Designing a minibinder against a START-like domain protein

How do you cover a surface where aromatic rings sit right beside charged side chains? Burying a ring is usually favorable, while burying a charge without a partner is costly. That is the problem at this site on the START-like domain-containing protein from Candidatus Karelsulcia muelleri, where strands, loops and a helix bring tyrosines and tryptophans together with acidic and basic residues.

Target sequence: MRKKKKISFLMNSSTELLYYYITAPVKLSEWFADNVISIGNRYIFTWYNYDETCFLIKKKPYQYVRYKWEQDVDNKYYFEFFIKKNNLTKNVYLKITDFAIKTEIKKSKMWWKNRIKKLKNITKV

The starting minibinder has 86 residues: MSEAERRRRGKRLLLRLLRALEEGDDAVLQEVLAEARLDPDDPAYNFAARAVEDLYKGGGPPSEDERDPVLYPVRRYLRRVFGWEP

The predicted pose of the binder on its target:
Amino acid sequence: MRKKKKISFLMNSSTELLYYYITAPVKLSEWFADNVISIGNRYIFTWYNYDETCFLIKKKPYQYVRYKWEQDVDNKYYFEFFIKKNNLTKNVYLKITDFAIKTEIKKSKMWWKNRIKKLKNITKV
Amino acid sequence: MSEAERRRRGKRLLLRLLRALEEGDDAVLQEVLAEARLDPDDPAYNFAARAVEDLYKGGGPPSEDERDPVLYPVRRYLRRVFGWEP
């Protein structure tokens, strides 16, 4: 049984740029996966020549996008990118929600940290 | 070779890759790469080859920081493709 987990990262980019990087296949290909293509809401993500089909199931421009792996269409599991801007500090955070079994939580968090480090490097400047 | 034999062989290769990543065993990582390149049409072999090739793009033995992000994709492949339960 998978547990919900959330990780938040301080970002150095606008909400608009981040939204583009978490939804557009060409931009997802720069940091999230080795290759990404989509037809409508159906996405194919590739890592090390391994393809996984994913569905964009919900979005709100400049705020969030929720994805669901094809293997999970009959269960409650998903992953989500949520963009939050602090009105006082103007800091922009990227909050990631996903689900992992207990023995995988640490490795999943380290993987996300690696992905977001790459995203931060390509979205600064 | 039968499909059952191909699946067993592929799972064994990925489990060996996983152990080598966890232990930081450069020699075994190179052995996994060499074996994986012998059958690039096998999906698990192709995956293993690509993962190790990417890991060595910097030209030297990978650090723990470079190996750690590879652990999760390998474990996910084992779980999703082979039904592996860690």

All structures and binding outcomes here come from prediction, and none has been measured. Each mutant is compared with the baseline, meaning the best design up to that point.

1. R76K changes an arginine in binder helix 4 that forms a salt bridge with target E52. Predicted binding is essentially unchanged, so the starting design remains the baseline. Lysine keeps the bridge and also touches target W47, Y50 and W69, while binder Y72 and P73 trade some contacts for others. Either cation seems to suit this spot.

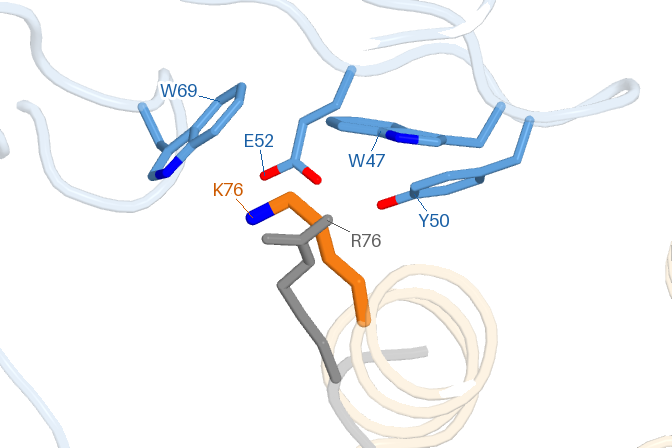
R76K beside target W47, Y50, E52 and W69, with the old side chain in gray, the new one in orange and target residues in blue. Throughout, dashed lines are the polar contacts of just the one model drawn; the description keeps to bonds found in a majority of the models.

2. R50Q replaces a helix 3 arginine that lies against target loop residues Y48 and N49. The predicted effect is negative, and the replacement is dropped. Glutamine reaches only Y48, and binder Y72 and P73 lose contacts with the target helix. Similar losses are harmless in R76K, so the contacts do not fully explain the result.

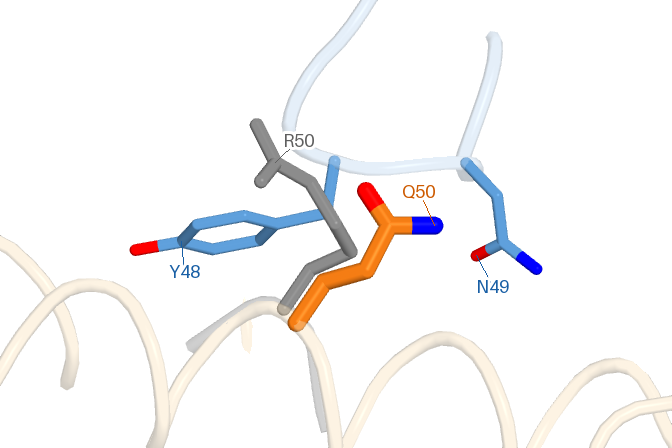
R50Q with target Y48 and N49.

3. R50A cuts the same arginine, with its contacts to target Y48 and N49, back to a methyl group. Predicted binding is greatly improved, and this becomes the baseline. Alanine still touches Y48, which gains a hydrogen bond from binder D54 and contact with binder V70. Binder R79 also pairs with target E104. A compact, nonpolar residue probably lets the helices settle around Y48 better than either long polar one.

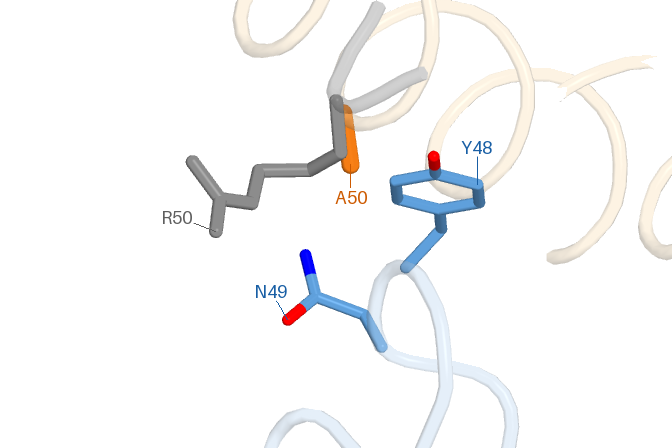
R50A with target Y48 and N49.

4. F47W enlarges a helix 3 ring that rests against target Y48 and Y50. This is expected to reduce affinity sharply, so phenylalanine stays. Tryptophan touches the same tyrosines, but binder V70 and P73 lose Y48, and binder R80 loses a salt bridge to target D72. The larger ring may wedge helix 4 away from the target.

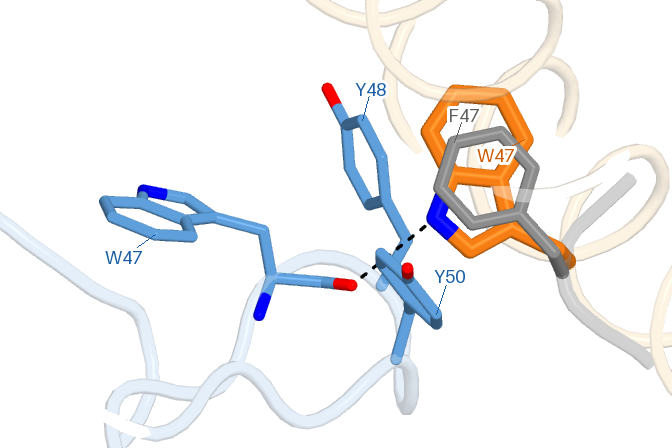
Binder replacement F47W near target W47, Y48 and Y50.

5. D54Y replaces the helix 3 aspartate that touches target Y48 and hydrogen bonds to it. Predicted binding is greatly reduced, and the baseline stands. The mutant cannot be placed reliably on the target, so there are no new contacts to interpret. Loss of the hydrogen bond and crowding by the ring are both plausible causes.

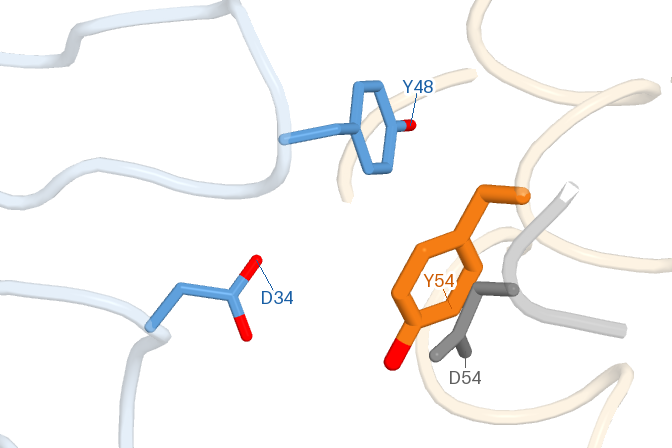
D54Y with target D34 and Y48.

6. Y77T alters a helix 4 tyrosine that leans on Y50 in a target strand. The predicted effect is strongly negative, and tyrosine is kept. No dependable model of the complex emerges. Threonine is probably too short to replace the ring contact, and its beta branching is generally unfavorable in a helix.

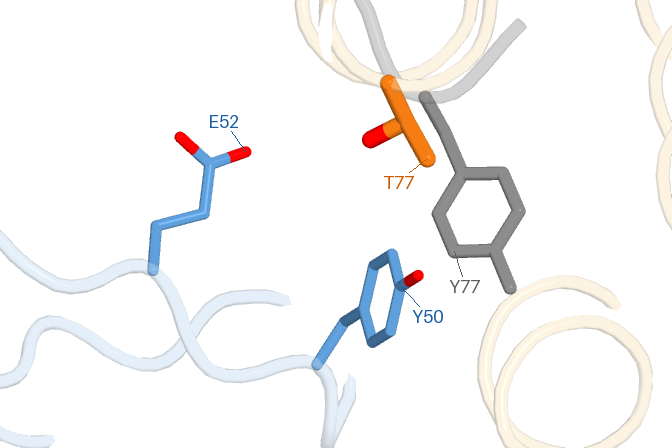
Y77T near target Y50 and E52.

7. Y72E puts an acid in helix 4 where tyrosine spans K107, S108 and W111 of the target helix. Predicted binding falls steeply, so the mutant is set aside. Glutamate retains only W111, and the losses elsewhere include the hydrogen bond from binder D54 to target Y48. A carboxylate seems a poor substitute for a broad ring, even with a target lysine nearby.

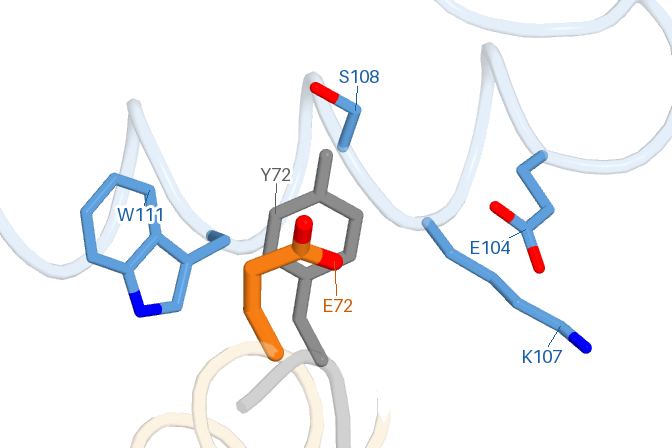
Y72E with target E104, K107, S108 and W111.

8. A50V adds a little bulk to the helix 3 alanine touching target Y48. Predicted binding is about the same, and alanine stays. Valine reaches target N49 too, but the hydrogen bonds from binder N46 and D54 disappear. The gain and losses may offset each other, leaving either compact, nonpolar residue acceptable.

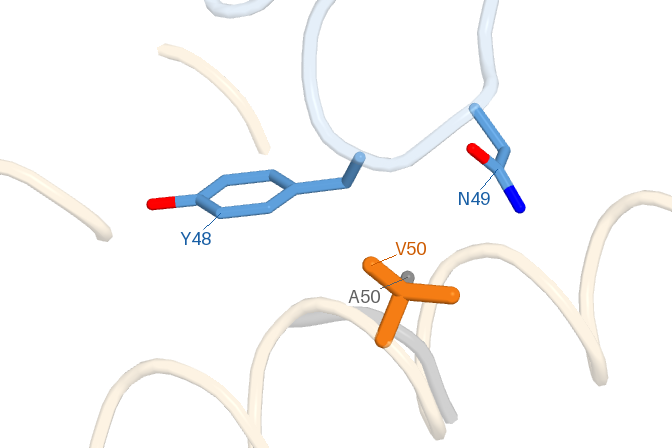
A50V beside target Y48 and N49.

9. Y72D swaps the tyrosine lying across target K107, S108 and W111 for a shorter acid. A large reduction in affinity is expected, and the baseline holds. Aspartate touches W111 and even hydrogen bonds to it, but misses the other partners, while binder P69, P73 and R75 lose packing against the target helix. Both acids point to a need for broad, uncharged coverage here.

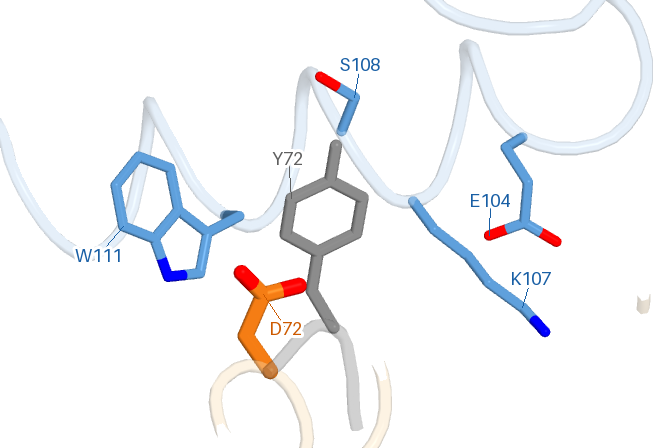
Y72D with target E104, K107, S108 and W111.

10. R76E reverses the charge of the helix 4 arginine, which in this baseline pairs with target E52 and touches target W69. The predicted effect is strongly negative, so arginine remains. The modelling finds no trustworthy bound arrangement. The likely cause is repulsion between the new carboxylate and E52.

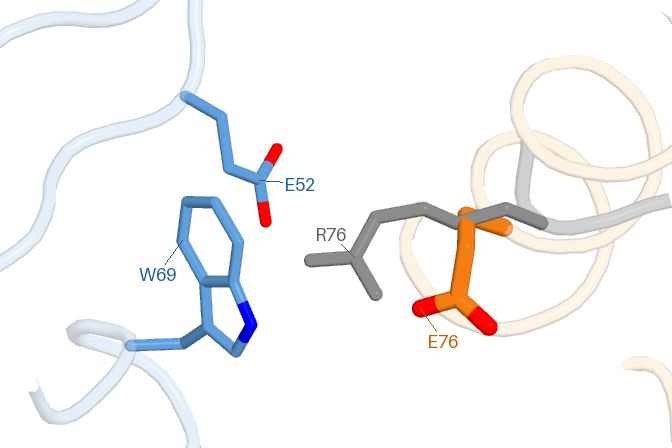
R76E near target E52 and W69.

11. P73M replaces a helix 4 proline in contact with target Y48 and W111. It is expected to enhance affinity, and it joins R50A in the baseline. Methionine keeps both partners and adds target W47. Binder R80 gains contact with target W69, while binder R75 loses packing against target E104. The flexible, nonpolar chain probably fills the space among the rings better, and removing proline may also steady the helix.

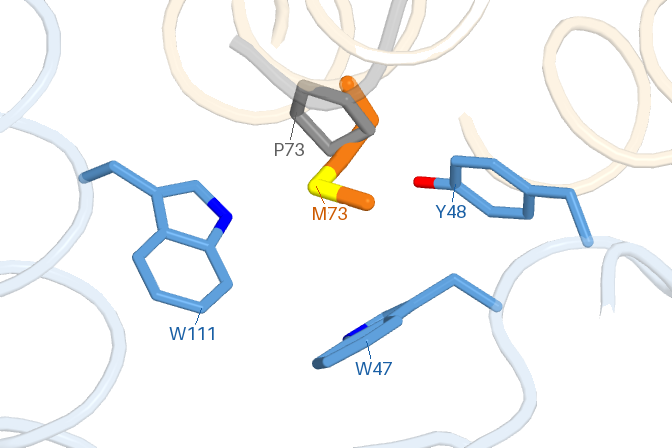
P73M among target W47, Y48 and W111.

12. N46S shortens a helix 3 asparagine that rests against target N49 and hydrogen bonds to it. Predicted binding hardly moves, and the replacement is not carried forward. Serine preserves the hydrogen bond without the packing, which suggests that the packing is dispensable.

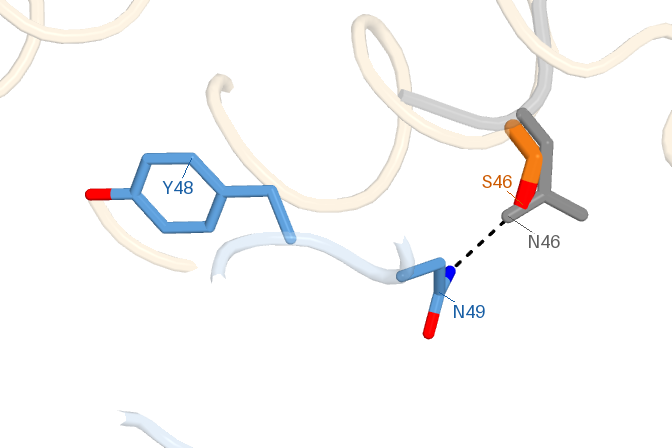
N46S with target Y48 and N49.

13. E85S changes a glutamate in the binder's C-terminal loop that has no persistent contact with the target. The predicted effect is neutral, leaving the baseline as it is. Serine finds no lasting partner either, as expected for a position outside the interface.

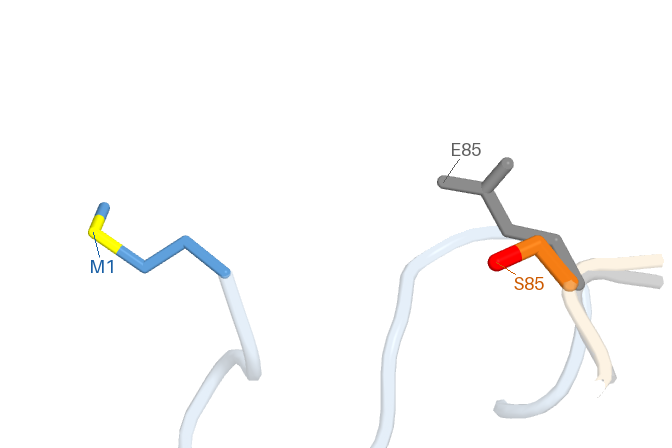
E85S with target M1.

14. R80Q neutralizes a helix 4 arginine that bridges to target E52 and D72, touches target W69 and hydrogen bonds to target Q71, while sitting near the positive target R2. Predicted binding is roughly unchanged, and arginine stays. Glutamine only grazes target Y50, E52 and Q71, and binder P86 loses target E104. The arginine's interactions may be offset by repulsion from R2 and the cost of shedding water.

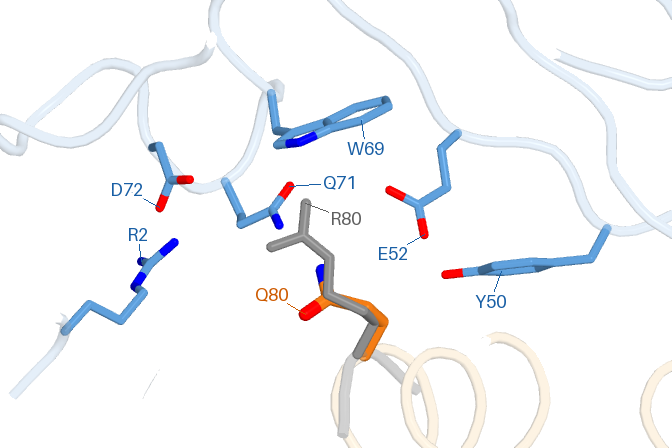
R80Q with target R2, Y50, E52, W69, Q71 and D72.

15. R76W puts a large ring in place of the arginine that pairs with target E52 and touches target W69. Little change in affinity is expected, so the baseline is retained. Tryptophan gives up the salt bridge but lies against target W47, Y50, E52 and W69. Aromatic packing apparently compensates, which suggests that R76E suffers from more than the missing bridge.

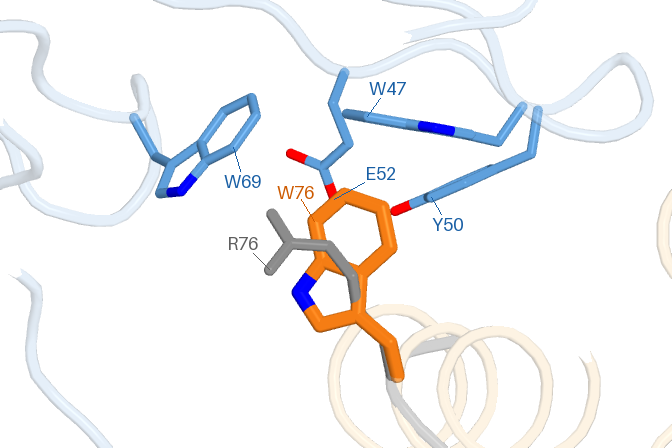
R76W among target W47, Y50, E52 and W69.

16. A51F adds a ring to a helix 3 alanine that touches target Y48. Predicted binding is reduced, and alanine is kept. Phenylalanine contacts Y48 itself, but binder F47, V70 and M73 all lose it. The ring seems to displace its neighbors, at a cost that new salt bridges from binder E64 and D65 to target K106 do not repay.

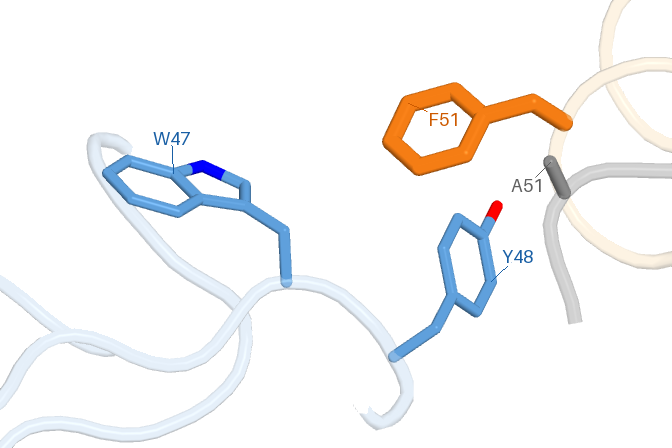
A51F beside target W47 and Y48.

17. N46L exchanges the asparagine that touches and hydrogen bonds to target N49 for a nonpolar residue of similar size. Predicted binding is effectively unchanged, and asparagine stays. Leucine keeps the packing without the hydrogen bond. Taken with N46S, this suggests that neither interaction is essential by itself.

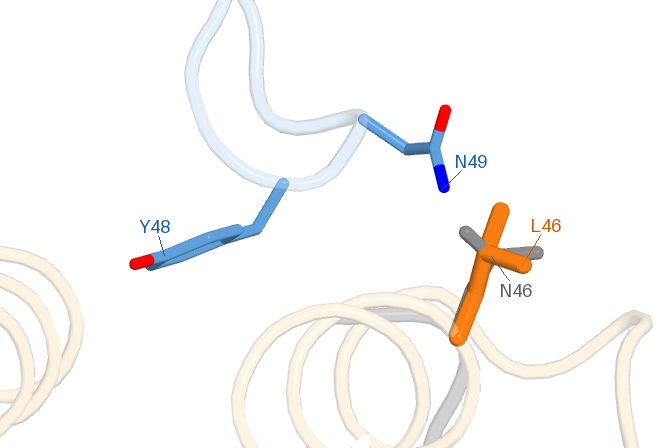
N46L with target Y48 and N49.

The best design carries R50A and P73M, and its predicted binding is far better than that of the start: MSEAERRRRGKRLLLRLLRALEEGDDAVLQEVLAEARLDPDDPAYNFAAAAVEDLYKGGGPPSEDERDPVLYMVRRYLRRVFGWEP

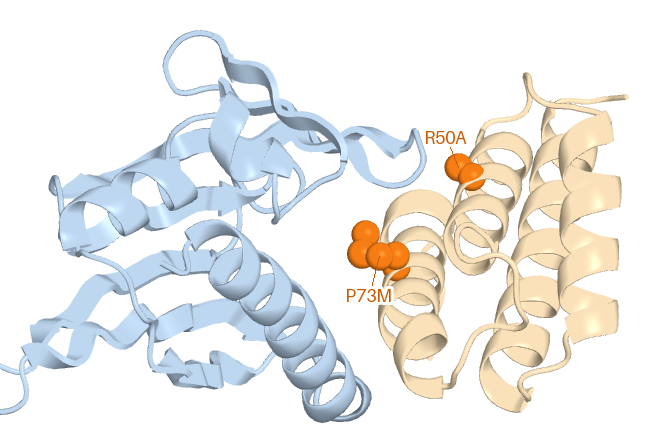
The whole final complex, with the target in pale blue, the binder in pale orange and the R50A and P73M side chains as orange spheres.

The predictions favor a binder that fits closely around target Y48 and the neighboring rings. On binder helix 3, that means phenylalanine at 47, a compact nonpolar residue at 50 (alanine or valine), alanine at 51 and aspartate at 54. On helix 4, they favor tyrosine at 72 against the target helix, methionine at 73 among target W47, Y48 and W111, and tyrosine at 77 against target Y50.

There is more freedom elsewhere on the binder. Position 76 accepts arginine, lysine or tryptophan, and positions 46, 80 and 85 tolerate the replacements tried, even where salt bridges are lost. The predictions argue against extra bulk at 47, 51 or 54, long polar side chains at 50, threonine in place of the ring at 77, and acids at 72 or 76.